Side-chain substitutions in a minibinder against methylmalonyl-CoA epimerase

A histidine, paired with a second on the same strand, is the most distinctive residue of the site examined here on a bacterial methylmalonyl-CoA epimerase. The binder is a helical protein of 67 residues. All structures and outcomes below are computed predictions, not measurements.

Target sequence: MYKKISHIGIVVEDIDVSSKFYTDCLGWVSEGIEEVLDQKVKVCFFTIGESRIELVQPTDENTGVYKFLEERGFKDTVHHIAYEVENIEKELENLKTKGVKLIDEKPRKGAHGMKIAFIHPKASNGVLVEICEPENK

Starting binder: MISEEAEEFLERMMELVESAGDPEDREEIGALLYIFQSYLFDGGDPEDIEEFMEQLQEILEEYEARN

Structure prediction before any mutation:
Amino acid sequence: MYKKISHIGIVVEDIDVSSKFYTDCLGWVSEGIEEVLDQKVKVCFFTIGESRIELVQPTDENTGVYKFLEERGFKDTVHHIAYEVENIEKELENLKTKGVKLIDEKPRKGAHGMKIAFIHPKASNGVLVEICEPENK
Amino acid sequence: MISEEAEEFLERMMELVESAGDPEDREEIGALLYIFQSYLFDGGDPEDIEEFMEQLQEILEEYEARN
Repeated sequence: MYKKISHIGIVVEDIDVSSKFYTDCLGWVSEGIEEVLDQKVKVCFFTIGESRIELVQPTDENTGVYKFLEERGFKDTVHHIAYEVENIEKELENLKTKGVKLIDEKPRKGAHGMKIAFIHPKASNGVLVEICEPENK
Repeated sequence: MISEEAEEFLERMMELVESAGDPEDREEIGALLYIFQSYLFDGGDPEDIEEFMEQLQEILEEYEARN
């Protein structure tokens, strides 16, 4: 049912500084820092095996990412974990049957050709969990 | 470009994040804000966004009733 960790999102105060830990200390290869103006963030991805690490820096204080970072004292922190599943519709139904509180009862289109859904953080004791499936397997 | 309705939802969630007294509620509302912004700006279809706002409406009412 669950295949792999798709990605881990880490919110950061300064993506130029934070990315250097991963490149210079851990030896990871950065995919480059990209500013996404309409989302008011900068992002940087690292591919590790079948998984990716996504650093996200808010560029505007009126974003959910900024508010999350602010509540953490502007310290870099894990924001969400995305798990790839074989069948997202079936998994959502399974979770619903178990009484898991969901944000999304049906998959929605996400970035990079993925169907995605979020579990309510109360169900996971405060960790934002995403599940995903490629639209074109 | 997001719709006027979507902008009103964003404003409503921002106000809740700032005004909610319970830190756990602020964290949960902040996660919802992130998710909504992700759908709005990652190229979601307008119909999917409208359906998501209907689902959010029910969830946000629970937080507003508590705060």

Each trial alters the working design, meaning the best binder so far. Substituted residues belong to the binder, and their contact partners belong to the target.

Trial 1 puts lysine in place of Glu28 and phenylalanine in place of Leu32, both in helix 2. Neither has known contacts, since the starting design cannot be placed reliably on the target. According to the structural model, the pair decreases binding. The variant also lacks a reliable placement, so contacts offer no explanation, and the starting design stays.

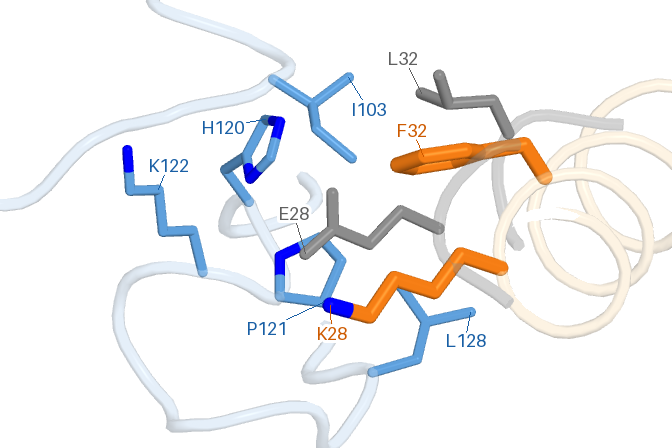
Lys28 and Phe32 with target Ile103, His120, Pro121, Lys122 and Leu128, showing old side chains in gray, new ones in orange and target residues in blue. The close-ups each come from a single predicted structure, whose polar contacts are dashed; only those that persist from model to model count as bonds in the text.

Trial 2 puts leucine in place of Met14 in helix 1 and tryptophan in place of Tyr34 in helix 2, again with no earlier contacts to consult. Predicted binding improves, and both substitutions enter the working design, which now adopts a defined position. Leu14 rests against target Asn62, while Trp34 packs against Gly64, Val65, His79, His80, Phe118 and Leu128. The larger indole ring plausibly fills this hydrophobic and aromatic pocket better than tyrosine, although leucine may also contribute.

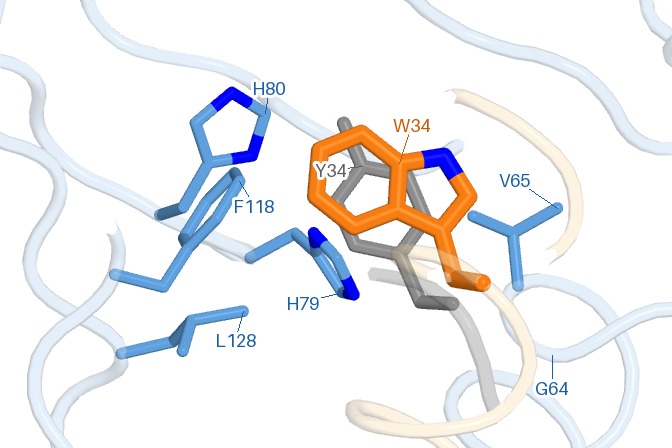
Tryptophan in place of Tyr34, with target Gly64, Val65, His79, His80, Phe118 and Leu128.

Trial 3 puts glutamine in place of Arg26 in helix 2 and phenylalanine in place of Tyr63 in helix 3. The arginine forms a salt bridge with target Glu71, and the tyrosine hydrogen-bonds to His120. With these substitutions, predicted binding goes down and the placement becomes uncertain. Glutamine lacks the charge and phenylalanine the hydroxyl, so either loss could be responsible.

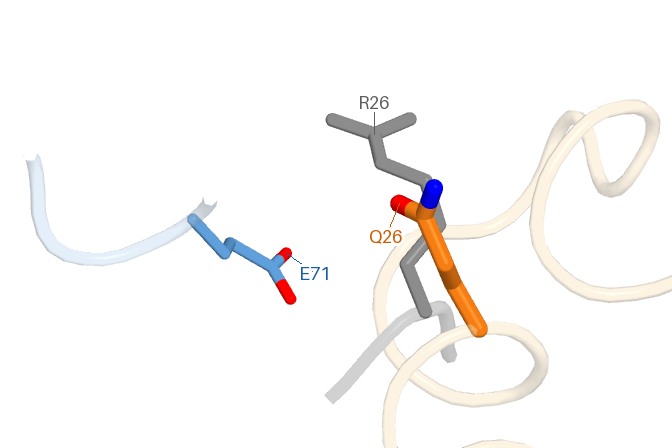
Glutamine in place of Arg26, with target Glu71.

Trial 4 puts lysine in place of Ser38 and leucine in place of Phe41 in helix 2, and methionine in place of Phe52 in helix 3. Ser38 grazes target Gln39, Phe41 lies against Asp38 and Gln39, and Phe52 covers Ile103, Asp104 and Arg108. The variant is predicted to perform worse than the working design. No dependable binding mode emerges. Lost aromatic packing or crowding by the long lysine could account for this.

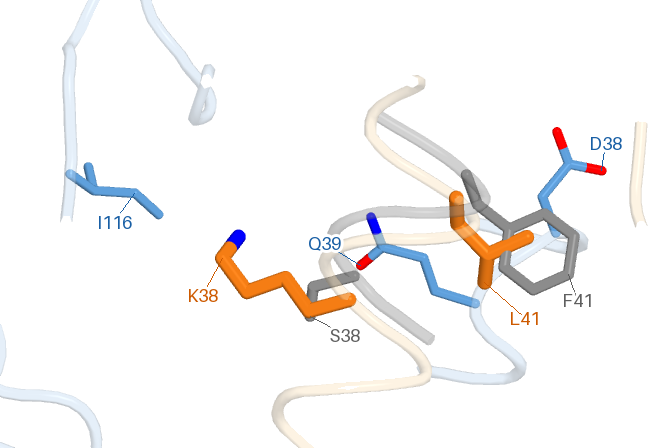
Leu41 and Lys38 with target Asp38, Gln39 and Ile116.

Trial 5 puts alanine in place of Glu62 and phenylalanine in place of Tyr63. These helix 3 neighbors make a salt bridge to target Lys101 and a hydrogen bond to His120, respectively. In the model, the pair decreases binding and leaves the binder's position unresolved. Phe63 also features in trial 3, which suggests that the hydroxyl matters, but the missing carboxylate is a competing explanation.

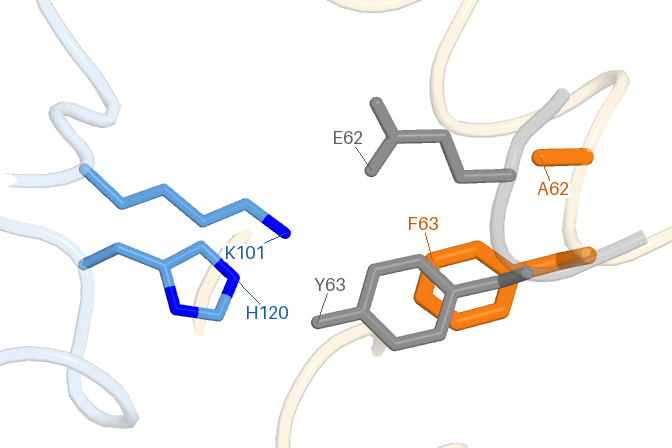
Ala62 and Phe63 with target Lys101 and His120.

Trial 6 puts asparagine in place of Gln37 in helix 2 and histidine in place of Glu62. Gln37 hydrogen-bonds to the target backbone at Asn62 and Gly64, while Glu62 pairs with Lys101. Computed binding deteriorates, with no trustworthy placement. Asparagine is one carbon shorter and may not reach the backbone, and histidine cannot supply the negative charge that complements lysine.

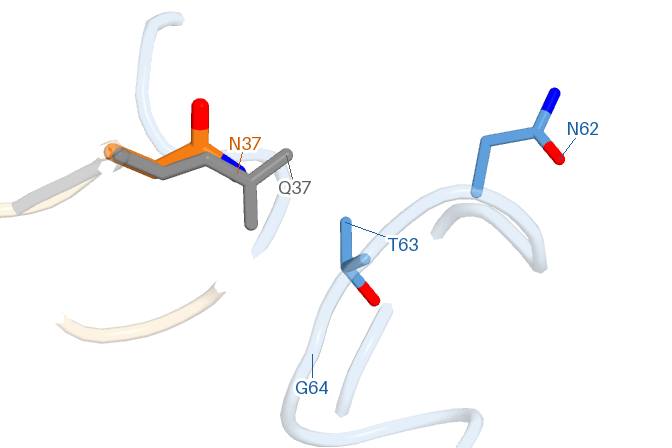
Asparagine in place of Gln37, overlaid on the earlier design's pose, with target Asn62, Thr63 and Gly64.

Trial 7 puts alanine in place of Val17 in helix 1 and serine in place of Asp42 in a loop. The valine packs against target Lys67, and the aspartate hydrogen-bonds to Gln39. Predicted binding stays about the same, and neither substitution is kept. Both smaller side chains only brush their partners, and binder Glu18 no longer sits near the like-charged target Glu70. The weakened contacts may be minor, or relief of that repulsion may offset them.

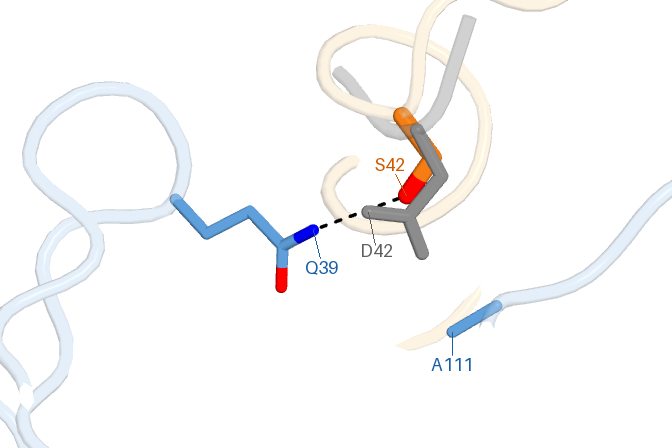
Serine in place of Asp42, with target Gln39 and Ala111.

Trial 8 puts leucine in place of Glu27 and valine in place of Ile35, both in helix 2. Glu27 touches target Phe68 and forms a salt bridge with Arg72, while Ile35 packs against Ile103, Phe118 and Leu128. The variant performs on par with the working design in the prediction and is set aside. Leu27 gives up the salt bridge but lies against Phe68 and Glu71, and Val35 loses only Leu128. New packing may compensate for the losses.

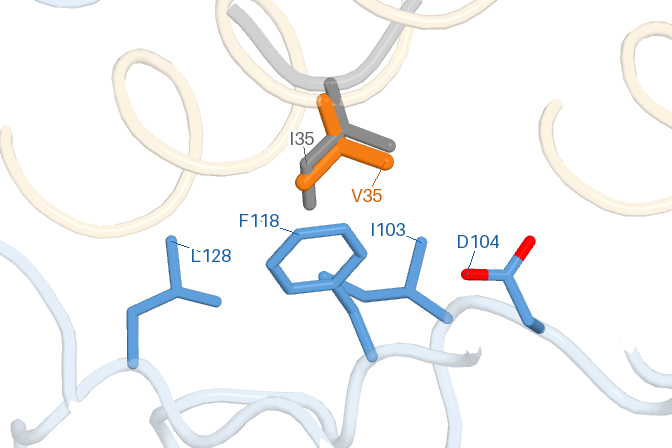
Valine in place of Ile35, with target Ile103, Asp104, Phe118 and Leu128.

Trial 9 puts leucine in place of Tyr39 and alanine in place of Phe41 in helix 2. Tyr39 hydrogen-bonds to target Asp104 and also packs against Arg108 and Ile116, while Phe41 meets Asp38 and Gln39. According to the model, binding is essentially unaffected, so the working design stands. Leu39 retains only Arg108, and Ala41 keeps both partners. Binder Ser38 gains a hydrogen bond to Gln39 as Asp42 loses its own, and binder Gln55 loses its bond to Arg108. Neither ring appears essential.

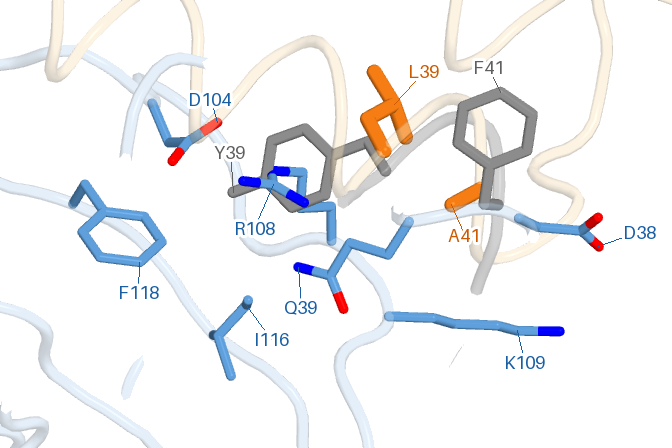
Leu39 and Ala41 with target Asp38, Gln39, Asp104, Arg108, Lys109, Ile116 and Phe118.

Trial 10 puts lysine in place of Arg26 and arginine in place of Glu28. Arg26 pairs with target Glu71, while Glu28 packs against His120 and Pro121 and forms a salt bridge with Lys122. Predicted binding deteriorates sharply, and the model cannot settle on a placement. Charge reversal beside Lys122 is the likelier cause, although lysine may also be an imperfect stand-in for Arg26.

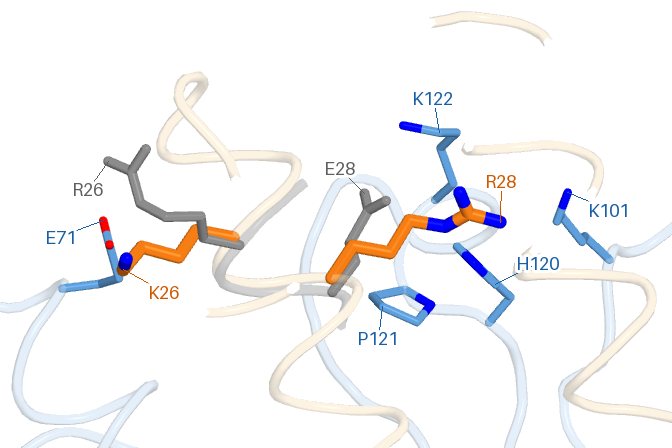
Arg28 and Lys26, overlaid on the earlier design's pose, with target Glu71, Lys101, His120, Pro121 and Lys122.

Trial 11 puts aspartate in place of Glu18 in helix 1, and glycine in place of Asp48 and lysine in place of Gln55 in helix 3. Glu18 pairs with target Lys67 but lies near Glu70, Asp48 skims Lys106 and Arg108, and Gln55 hydrogen-bonds to Arg108. Modelled binding stays put, and the set is not adopted. Asp18 keeps its salt bridge without approaching Glu70, and Lys55 forms one with Glu105. Gly48 makes no lasting contact, and binder Phe52 leaves Asp104. Gains and losses seem to cancel.

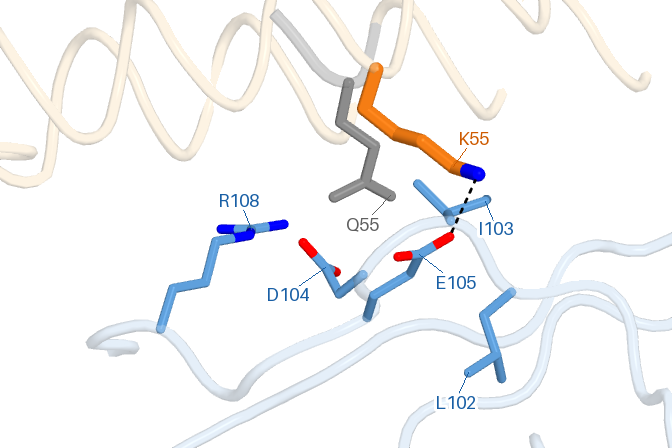
Lysine in place of Gln55, with target Leu102, Ile103, Asp104, Glu105 and Arg108.

Trial 12 puts tyrosine in place of Asp48 and arginine in place of Glu51 in helix 3. Asp48 lightly contacts target Lys106 and Arg108, and Glu51 forms a salt bridge with Lys106. The variant is expected to perform worse than the working design, and its position is ill-defined. Removing both acids and adding a positive charge probably suits this basic patch poorly.

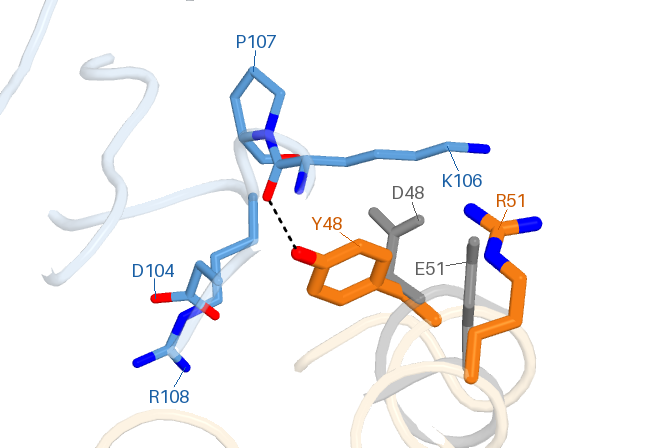
Tyr48 and Arg51 with target Asp104, Lys106, Pro107 and Arg108.

Trial 13 puts glycine in place of Glu24 and alanine in place of Leu32 in helix 2. Glu24 only just reaches target Lys122, whereas Leu32 packs against Ile103. According to the structural model, the pair greatly decreases binding, leaving no credible placement. Alanine is probably too short to cover Ile103, and flexible glycine may also destabilize the helix.

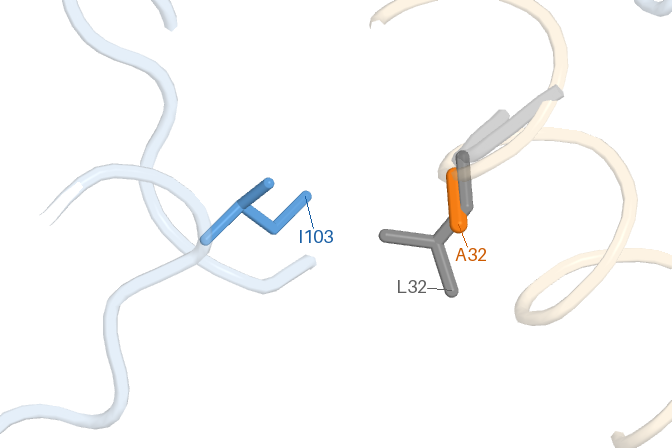
Alanine in place of Leu32, overlaid on the earlier design's pose, with target Ile103.

Trial 14 puts leucine in place of Trp34, which occupies the pocket around target His79 and Phe118, and glutamine in place of Asp48, which skims Lys106 and Arg108. Predicted binding deteriorates, and the defined placement is lost. Since the variant in trial 11 tolerates losing Asp48, suspicion falls mainly on leucine, which lacks the broad, flat surface of the indole.

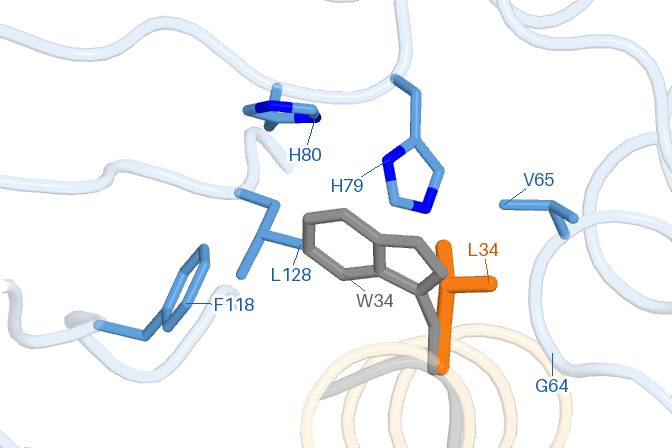
Leucine in place of Trp34, overlaid on the earlier design's pose, with target Gly64, Val65, His79, His80, Phe118 and Leu128.

Trial 15 puts glutamate in place of Leu32, the partner of target Ile103, and lysine in place of Gln55, which hydrogen-bonds to Arg108. With both changes, computed binding falls steeply and no reliable arrangement remains. Lys55 is tolerated in trial 11, so the more probable cause is the charged glutamate, which would be costly to bury against isoleucine.

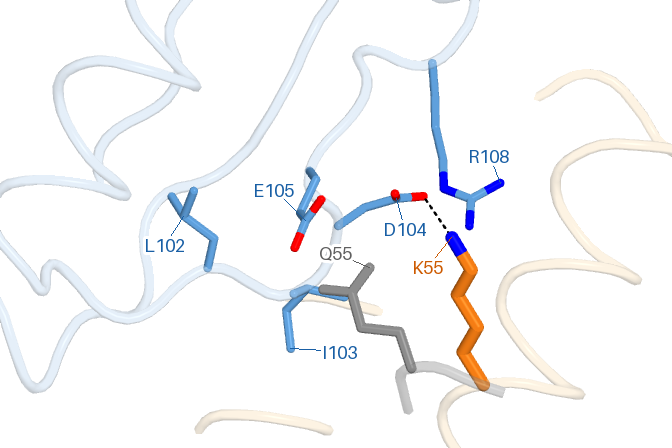
Lysine in place of Gln55, with target Leu102, Ile103, Asp104, Glu105 and Arg108.

Trial 16 puts glutamine in place of Pro23 in helix 2 and aspartate in place of Glu51 in helix 3. Pro23 grazes target Glu71, and Glu51 pairs with Lys106. The variant is predicted to outperform the working design, and both substitutions are carried forward. Gln23 remains a marginal contact, but Asp51 packs against Lys106 and forms salt bridges with both Lys106 and Arg108. Binder Asp48 now packs against Arg108 and hydrogen-bonds to the backbone of Lys109. The shorter acid may let helix 3 sit closer to the basic patch, though its effect is not isolated.

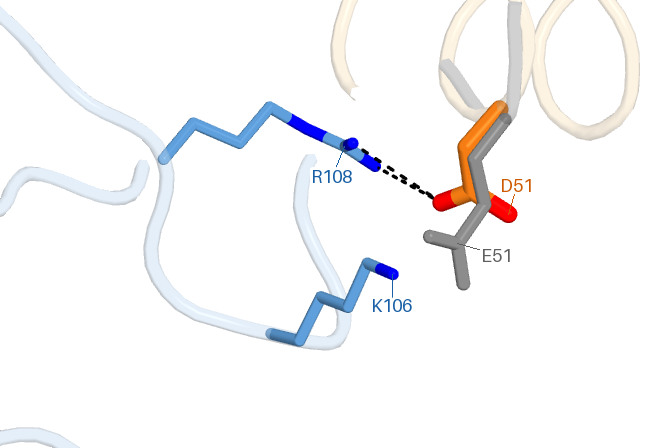
Aspartate in place of Glu51, with target Lys106 and Arg108.

Trial 17 puts alanine in place of Leu14, isoleucine in place of Leu32 and alanine in place of Phe41. The old residues pack against target Asn62, Ile103, and the Asp38 and Gln39 pair, respectively. In the model, the set decreases binding and is dropped. Ala14 keeps Asn62, Ala41 keeps only Gln39, and Ile32 loses steady contact. Elsewhere in the binder, Glu24 gains packing on Lys122, Glu28 trades Pro121 for a hydrogen bond to His120, Glu27 leaves Glu71, and Tyr39 loses its bond to Asp104. With Ala41 tolerated in trial 9, the differently branched Ile32 is a plausible cause.

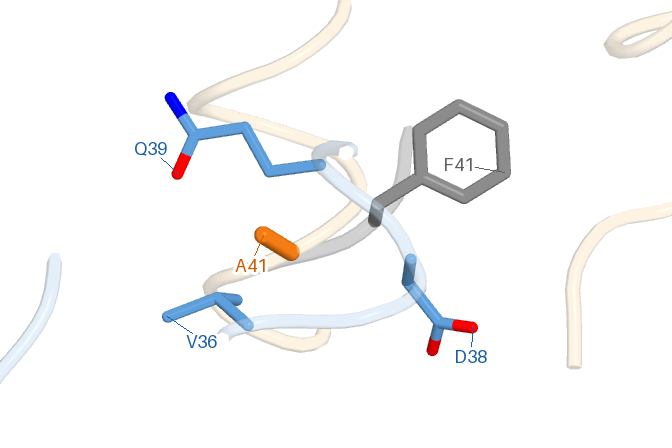
Alanine in place of Phe41, with target Val36, Asp38 and Gln39.

Trial 18 puts leucine in place of Gln23, methionine in place of Glu28 and tryptophan in place of Ile35, all in helix 2. Gln23 brushes target Glu71, Glu28 engages His120, Pro121 and Lys122, and Ile35 packs against Ile103 and Phe118. Predicted binding deteriorates markedly, and the placement becomes unreliable. Methionine cannot form the Lys122 salt bridge, and tryptophan may overfill a space suited to isoleucine or valine.

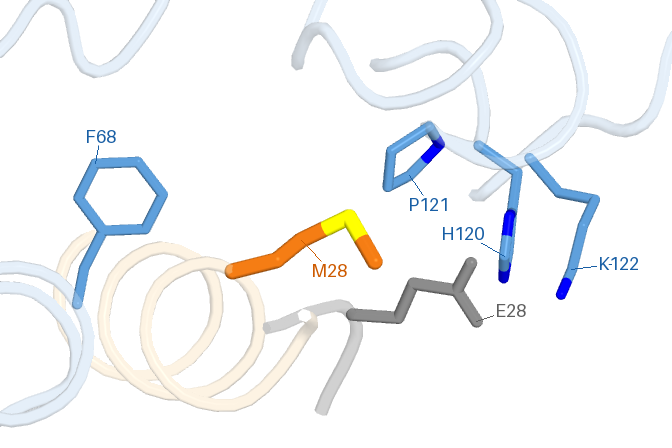
Methionine in place of Glu28, overlaid on the earlier design's pose, with target Phe68, His120, Pro121 and Lys122.

Trial 19 puts alanine in place of Gly30, histidine in place of Ala31 and glutamate in place of Gln37, all in helix 2. Gly30 grazes target Gly64, Ala31 touches Leu128, and Gln37 hydrogen-bonds to the backbone of Asn62 and Gly64. Predicted binding rises substantially, and all three substitutions are kept. Ala30 packs against Lys67 and Phe68. His31 contacts Phe68, His79 and Leu128 and hydrogen-bonds to His79. Glu37 retains the Gly64 bond and packs against Thr63. Binder Gln23 also gains a hydrogen bond to the Glu71 backbone, Glu27 gains Phe68, and Ile35 regains Leu128. The larger residues at 30 and 31 probably fill vacant space, and alanine may stiffen the helix, but the individual contributions are unknown.

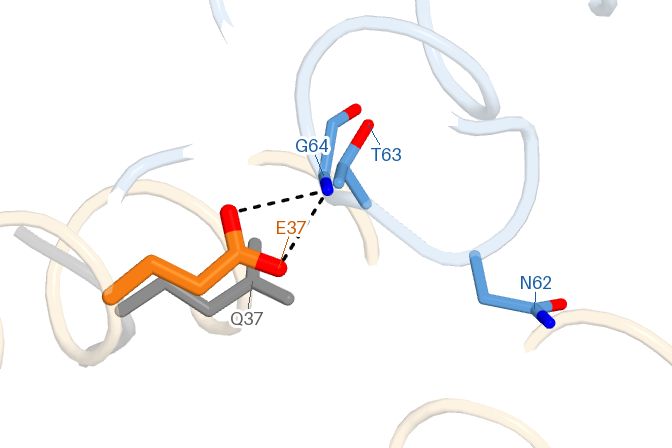
Glutamate in place of Gln37, with target Asn62, Thr63 and Gly64.

This variant is the best overall, combining the substitutions of trials 2, 16 and 19. It has a confidently modelled interface and far better predicted binding than the starting design.

Final binder: MISEEAEEFLERMLELVESAGDQEDREEIAHLLWIFESYLFDGGDPEDIEDFMEQLQEILEEYEARN

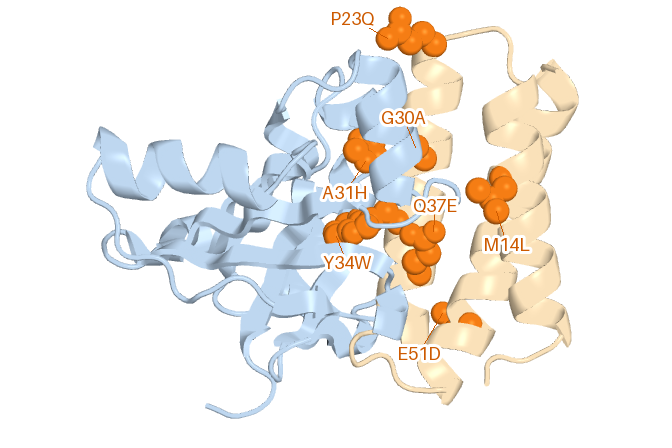
The whole final complex, with the target in pale blue, the binder in pale orange and side chains that differ from the start as orange spheres.

The predictions favor a binder whose second helix carries the core of the interface. That core has tryptophan at 34 in the pocket lined by target His79, His80 and Phe118, histidine at 31 bonding to His79, and alanine at 30 against Phe68. It also has leucine at 32 against Ile103, a medium-sized aliphatic residue at 35, and a polar side chain at 37 long enough to reach the backbone of Gly64.

Around the core, the predictions favor complementary charges: binder Arg26 for target Glu71, Glu28 for Lys122, Asp51 for Lys106 and Arg108, and Glu62 for Lys101, along with the Tyr63 hydroxyl for His120. Binder positions 17, 18, 27, 39, 41, 42 and 55 appear more permissive. Because every trial combines substitutions, these assignments remain inferences. The models disfavor shrinking Trp34, replacing Leu32, adding bulk at 35, and removing or reversing the negative charges at 28, 51 and 62.